A leucine on a loop of the target, a DUF6950 domain-containing protein from Rhizorhabdus, lies where a helix and two strands of a 92-residue minibinder come together. The structures and outcomes described here are predictions from a structural model, plausible but untested by experiment.

Target sequence: MMLGPYLEELLGARRQAGIHDCCTFPANWAIACGRPDPMQRWRGTYLTDEEAERMIGDAGDLALLFEVGMDDAGIREVSEPECGDIGVVDLLGHQAGAIFTGRRWAFVPATRGLGFVSLDPGAVVRLWRP

Starting binder: QLEYERFELVIPMDKISKFPKSDVMELLNLGVYFEAPNKPDLPYQVDIEITKKAITIVLRIVPGSEGKLPEDSDLYQFIQLFKRISLALAAA

Predicted complex (target, then binder):
């Protein structure tokens, strides 16, 4: 699947813990790229923001949770972002799962379906190419 | 092609503490929502960049279109926050 159509289908989506959130949004893109589900361990185990926060905290942080999931899915880590790459980014001290569009990072904001932001390279905590 | 009026808000990182943290976070949460890729006919456009030095928000809006917004809409609230923070920075 192409990234553009994937993102366009989500413009009207609502944020919903366990379905469309900072973890499932990039994981669903990896699946659309033909990869195993990086969220296989966690999908279906949480339905609320409180449960999601506990899940992330049990892993240590979001970047560590993504590392486990990406290792499970066999998705390689890379150092330079390209269009379609999945990352954990630092948004003003908060980690978020995001997809690089070639210029901006797409992510799921706290209250809405999709957000887009340009970031310094130093804001990228970890990066994978599905 | 729509005719946009352009507004720019630059919040230096060393001045962020002058604002309630909730206001800056709410501005960002609302603002990132209103960027619609590949939708050039919307009456508004928002671009957000976060660097080590500053948060930069560019709002483009068709003049007069904001007057039709419900006061409880997210876009109306974003515009009010954008203006309030812009004025506070200009006064500093």
């Amino acid at each position: 699947m192409m990234l553009g159509p994937y993102l366009e289908e989500l413009l009207g989506a609502r944020r919903q813990a366990g379905i469309h959130d900072c973890c499932t949004f990039p994981a669903n893109w990896a699946i659309a790229c033909g990869r195993p589900d990086p969220m296989q361990r966690w999908r279906g185990t949480y339905l609320t923001d409180e449960e999601a926060e506990r899940m992330i905290g049990d892993a240590g942080d979001l970047a560590l949770l993504f590392e486990v999931g990406m290792d499970d899915a066999g998705i390689r880590e890379v150092s330079e972002p390209e269009c379609g790459d999945i990352g954990v980014v630092d948004l003003l001290g908060h980690q978020a799962g995001a997809i690089f569009t070639g210029r901006r990072w797409a992510f799921v904001p706290a209250t809405r379906g999709l957000g887009f932001v340009s970031l310094d390279p130093g804001a990228v905590v970890r990066l994978w190419r599905p | 092609q729509l005719e946009y009026e352009r507004f720019e808000l630059v919040i230096p990182m060393d001045k962020i503490s002058k604002f309630p943290k909730s206001d800056v976070m709410e501005l960002l949460n609302l603002g990132v929502y209103f960027e619609a890729p590949n939708k050039p006919d919307l009456p508004y456009q928002v671009d957000i960049e976060i660097t080590k030095k500053a948060i930069t928000i560019v709002l483009r809006i068709v003049p007069g279109s904001e007057g039709k917004l419900p006061e409880d809409s997210d876009l109306y609230q974003f515009i009010q926050l954008f203006k309030r923070i812009s004025l506070a920075l200009a006064a500093a």

That leucine is the target's Leu92. Nearby, the binder's second strand pairs with the target backbone at Ser118 and Asp120, while its first helix lies across target Phe107, Pro109, Gly115 and Phe116. Acidic binder residues form salt bridges with target Arg104 and Arg112. Each candidate is made from the baseline, the best design so far, and compared with it.

## Candidate 1: M13Q and Y33I

The binder bearing M13Q and Y33I is predicted to engage the target about as tightly as the baseline does. Binder loop residue 13 only grazes target Leu92, whether methionine or glutamine. In the first helix, Tyr33 rests against target Arg112, whereas Ile33 gives this up for a faint contact with Phe116. The tyrosine seems dispensable, and neither mutation is kept.

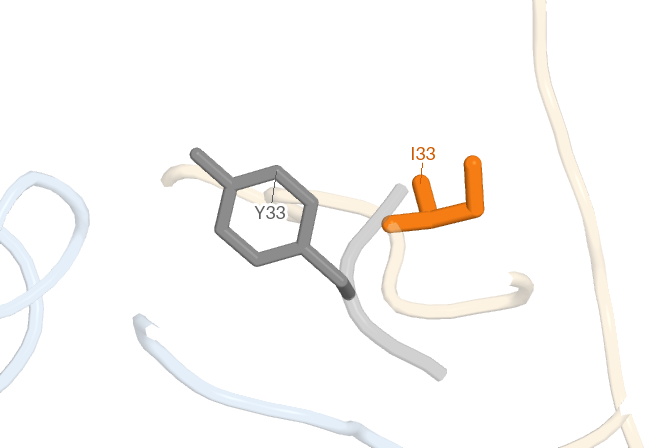
Y33I, with the old binder laid onto the new pose, the old side chain gray and the new orange; target residues, blue in other close-ups, are too distant to be drawn. In every panel, a dashed line is a polar contact in that particular model; the description keeps to bonds found in a majority of the models.

## Candidate 2: V32M

Against the target, the V32M variant performs on par with the baseline in the model. Val32, in the first helix, touches target Phe107, Pro109 and Gly115. Methionine trades Pro109 for Phe116 and Val117, and its backbone hydrogen-bonds to that of Phe116. The cost of housing a longer side chain may offset these gains. Val32 stays.

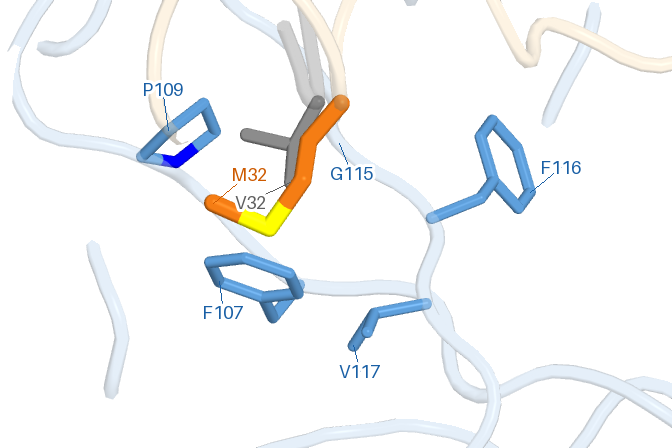
V32M with target Phe107, Pro109, Gly115, Phe116 and Val117.

## Candidate 3: I55F

For this binder, I55F is predicted to help binding. Both side chains reach from the third strand to target Leu92, but contacts appear elsewhere: binder Met25 meets Leu92, Ile50 meets Leu91, and Asn29 hydrogen-bonds to the target backbone at Ala110. The larger ring may fill the space beside Leu92 better and settle its neighbors against the target. I55F joins the baseline.

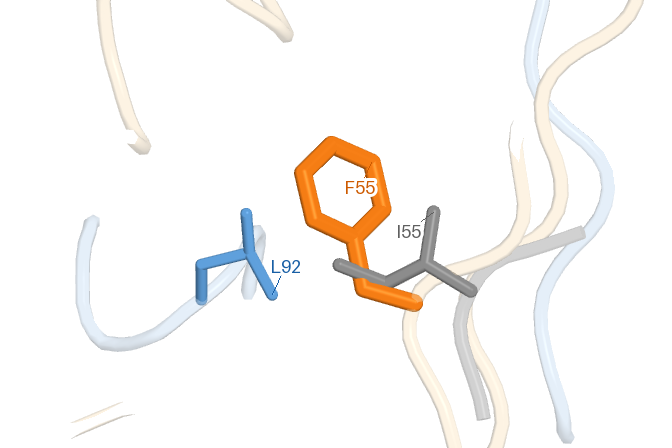
I55F beside target Leu92.

## Candidate 4: E49H and I50S

With E49H and I50S, the binder is expected to engage the target far less tightly than the baseline does. In the second strand, Glu49 lies against target Ser118, while Ile50 contacts Leu91, Leu92, Val117 and Leu119 and makes backbone hydrogen bonds with Ser118 and Asp120. The variant cannot be placed reliably on the target. A small polar serine in that hydrophobic patch is a likely cause, though the pair does not isolate it. Both mutations are dropped.

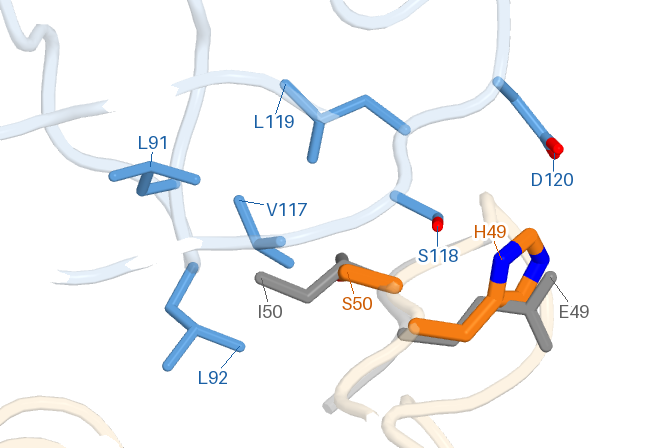
E49H and I50S with target Leu91, Leu92 and Val117 through Asp120.

## Candidate 5: Y33W and D74S

The variant with Y33W and D74S performs on par with the baseline in the prediction. Trp33 leans on target Arg112 as tyrosine does. Ser74, in the second helix, loses the aspartate's salt bridge to that arginine, and binder Met13 slips off target Leu92. The salt bridge appears to matter little, unless tryptophan compensates for it. The baseline is unchanged.

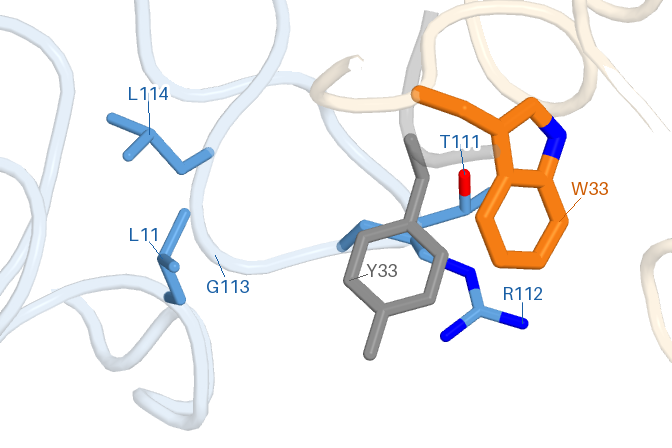
Y33W with target Leu11 and Thr111 through Leu114.

## Candidate 6: L28I and I48W

Together, L28I and I48W are predicted to hinder binding severely. Leu28 in the first helix contacts target Leu91 and Leu92, and Ile48 in the second strand sits against Val117 while its backbone pairs with Ser118. No dependable bound arrangement emerges for the variant. Tryptophan may crowd the strand pairing, or the beta-branched isoleucine may fit the helix poorly. Neither is carried forward.

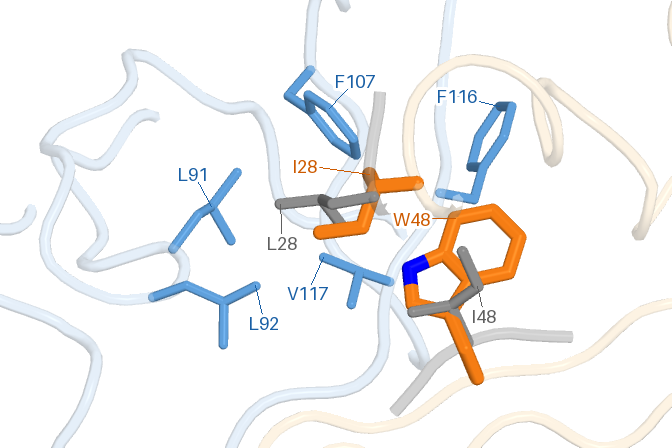
L28I and I48W with target Leu91, Leu92, Phe107, Phe116 and Val117.

## Candidate 7: M25R

The binder bearing M25R is computed to engage the target about as tightly as the baseline does. Met25, in the first helix, touches target Leu92, whereas arginine merely brushes His94. Other binder side chains also cover Leu92, which may be why the loss is tolerated. Met25 is retained.

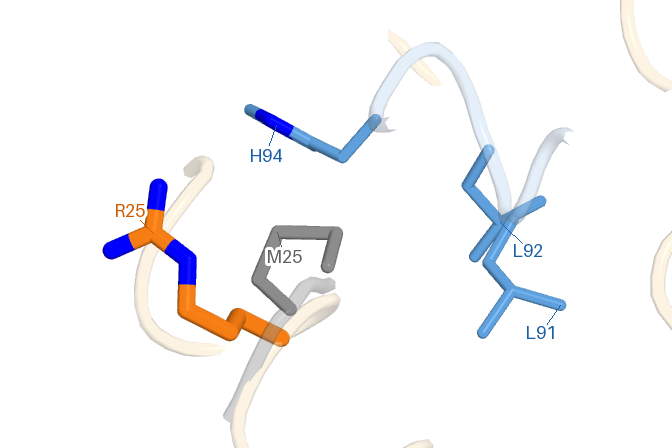
M25R with target Leu91, Leu92 and His94.

## Candidate 8: V32A

Against the target, the V32A variant is predicted to perform far better than the baseline. Alanine keeps valine's contacts with target Phe107 and Gly115, lets go of Pro109, and gains a backbone hydrogen bond with Phe116. Methionine also makes that bond, without benefit, so the bond alone is an insufficient explanation. A small side chain probably lets the helix approach the target strand without crowding. The baseline now carries V32A and I55F.

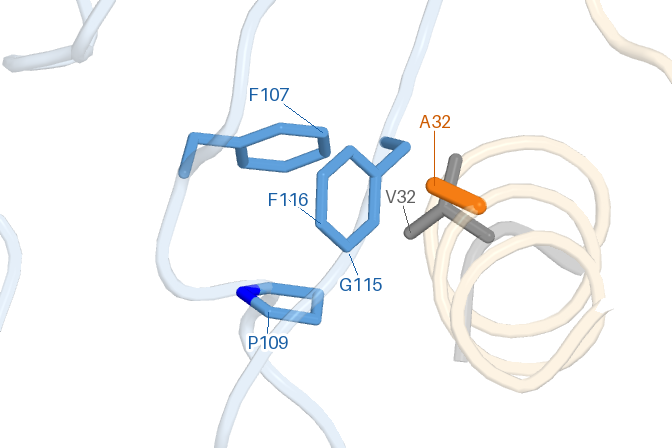
V32A with target Phe107, Pro109, Gly115 and Phe116.

## Candidate 9: I50Y

For this binder, I50Y greatly hinders modelled binding. Tyrosine preserves the strand pairing and the contacts with target Leu91, Leu92 and Leu119, and adds a hydrogen bond to the Leu92 backbone, but it loses Val117. Binder Met13 and Phe55 also leave Leu92, although Val24 reaches it. The long ring seems to disrupt the hydrophobic cluster by more than a hydrogen bond can repay. Ile50 stays.

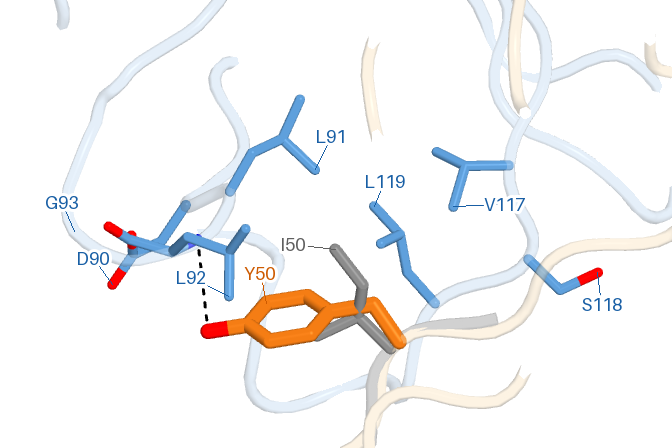
I50Y with target Asp90 through Gly93 and Val117 through Leu119.

## Candidate 10: L28W and Y33T

The binder bearing L28W and Y33T is predicted to engage the target far less tightly than the baseline does. In the baseline, Leu28 meets target Leu92 and Tyr33 meets Arg112; the variant's placement is too uncertain for contacts to be read. Since position 33 accepts other residues in earlier candidates, excess bulk at 28 is the likelier cause, though it is not tested alone. Both mutations are discarded.

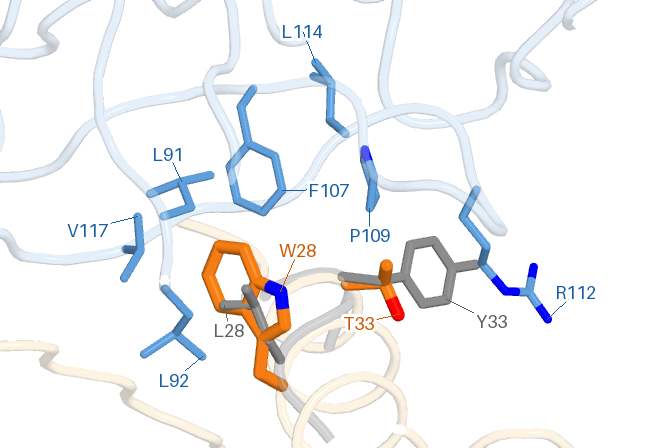
L28W and Y33T with target residues including Leu91, Leu92, Phe107 and Arg112.

## Candidate 11: A32M and E49H

The variant with A32M and E49H performs far worse than the baseline in the model. Met32 keeps alanine's contacts and adds target Pro109 and Val117, while His49 touches Ser118 as glutamate does. Binder Leu28 takes over target Leu91 from Ile50, Tyr33 gains a hydrogen bond to Arg112, and Asn29 loses Pro109. The result fits a preference for a small residue at 32, although His49 may share the blame. Neither mutation is kept.

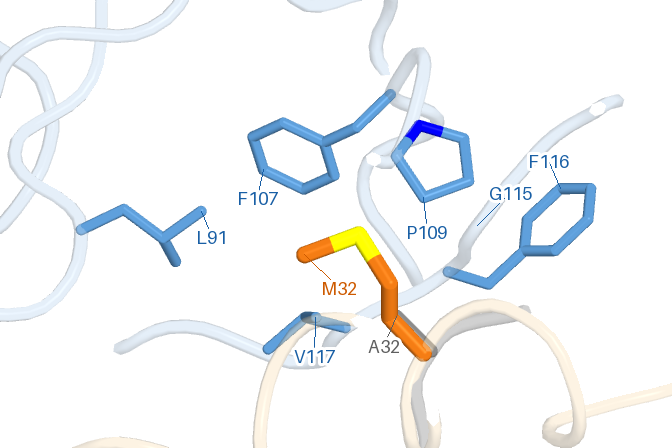
A32M with target Leu91, Phe107, Pro109 and Gly115 through Val117.

## Candidate 12: E49K

For this binder, E49K is predicted to be binding-neutral. Lysine lies against target Ser118 just as glutamate does, although binder Lys21 loses its hydrogen bond and contact with target His94. Serine is uncharged, which may explain why either charge suits this position. Glu49 remains.

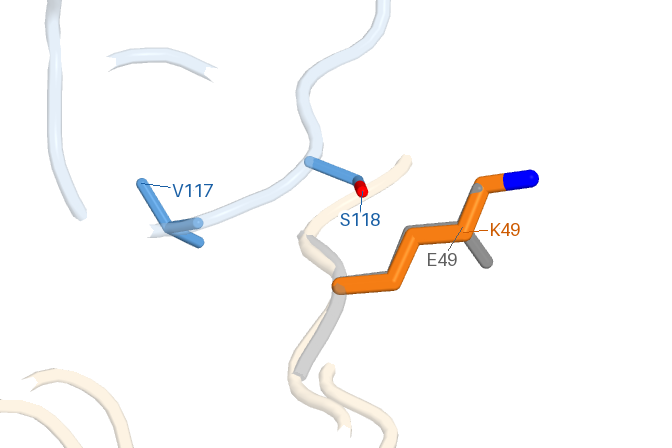
E49K with target Val117 and Ser118.

## Candidate 13: E71K

With E71K, the binder is expected to engage the target about as tightly as the baseline does. Neither side chain at this binder loop position makes lasting contact with the target, consistent with the lack of effect. A new contact between binder Leu30 and target Thr111 brings no evident gain, and the mutation is not adopted.

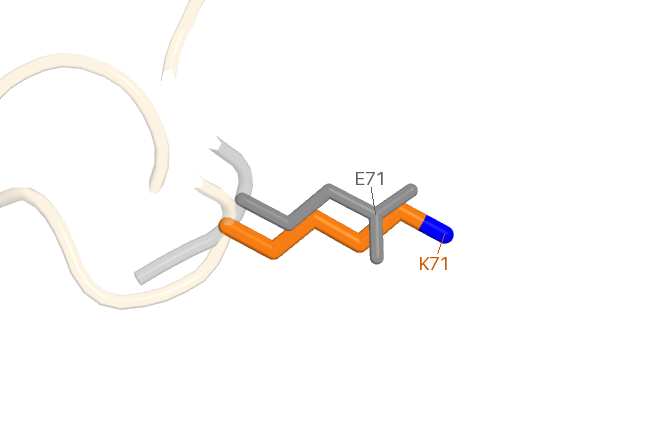
E71K, with no target residue near enough to be drawn.

## Candidate 14: F55Y

Against the target, the F55Y variant is computed to perform worse than the baseline. The ring still meets target Leu92, but binder Ile50 loses its contact with Leu91. Tyrosine differs only by a hydroxyl, which is probably awkward to accommodate among these nonpolar side chains. Phe55 stays.

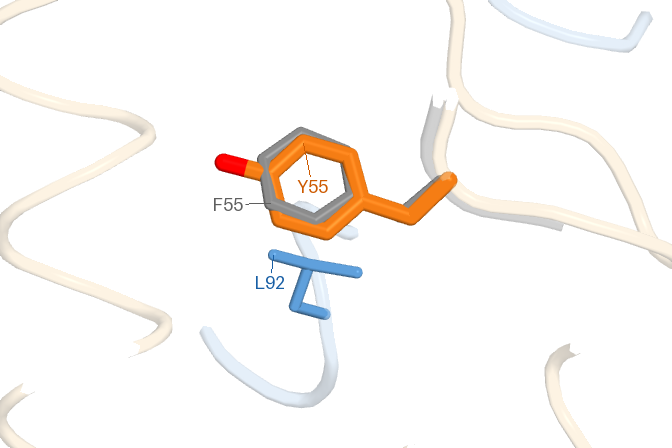
F55Y beside target Leu92.

## Candidate 15: P37Q and I48V

Together, P37Q and I48V are predicted to help binding. Pro37, in the first helix, has no persistent target contact in this baseline, whereas Gln37 hydrogen-bonds to the backbone of target Leu11. Val48 preserves isoleucine's contact with Val117 and its pairing with Ser118, and binder Ala36 newly reaches target Leu114 and Gly115. Removing proline may relax the helix, and valine may allow a closer fit, but their contributions cannot be separated. Both join the baseline.

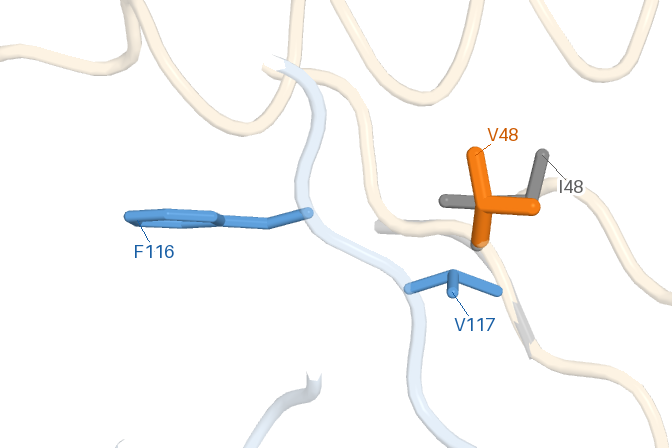
I48V with target Phe116 and Val117.

## Candidate 16: E35K

The binder bearing E35K is predicted to engage the target about as tightly as the baseline does. Glu35, in the first helix, lies against target Arg104 and Phe116 and forms a salt bridge with the arginine. Lysine keeps the packing but puts a positive charge beside Arg104. The contacts do not explain why this goes unpenalized, though solvent may screen the charges. Glu35 is retained.

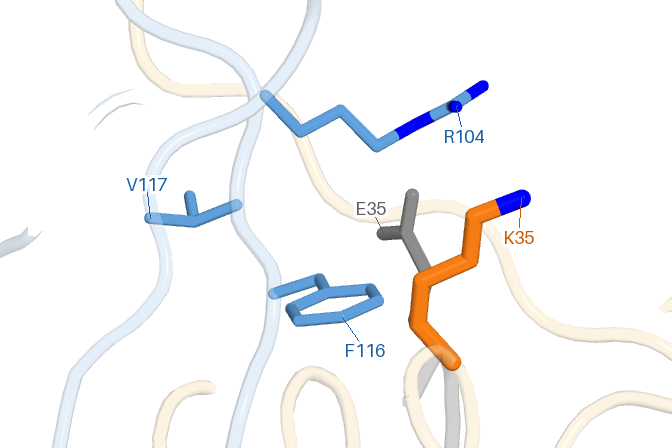
E35K with target Arg104, Phe116 and Val117.

## The best design and what the target favors

The best design overall is candidate 15, which carries V32A, P37Q, I48V and I55F. It is predicted to bind far better than the starting binder, and its interface is modelled with confidence.

Final binder: QLEYERFELVIPMDKISKFPKSDVMELLNLGAYFEAQNKPDLPYQVDVEITKKAFTIVLRIVPGSEGKLPEDSDLYQFIQLFKRISLALAAA

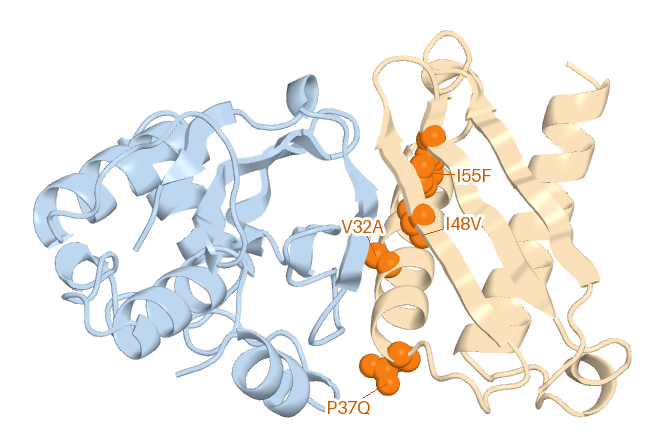
The final complex, with the target pale blue, the binder pale orange and the side chains that differ from the start as orange spheres.

The predictions favor a binder that pairs a strand with the target backbone at Ser118 and Asp120 and covers Leu91, Leu92, Val117 and Leu119 with well-fitted nonpolar side chains. On this binder, that means isoleucine at 50, phenylalanine at 55, leucine at 28 and a compact aliphatic residue such as valine at 48. Along the first helix, they favor alanine at 32, opposite target Phe107 and Gly115, over valine or methionine. Glutamine at 37, reaching the target's Leu11 backbone, is favored in combination with Val48.

Binder positions 13, 25, 33, 35, 49, 71 and 74 appear more forgiving, and the salt bridges from 35 and 74 each seem expendable. The predictions argue against bulk at 32 and tyrosine at 50 or 55. On the less direct evidence of paired mutations, they also argue against serine at 50 and tryptophan at 28 or 48.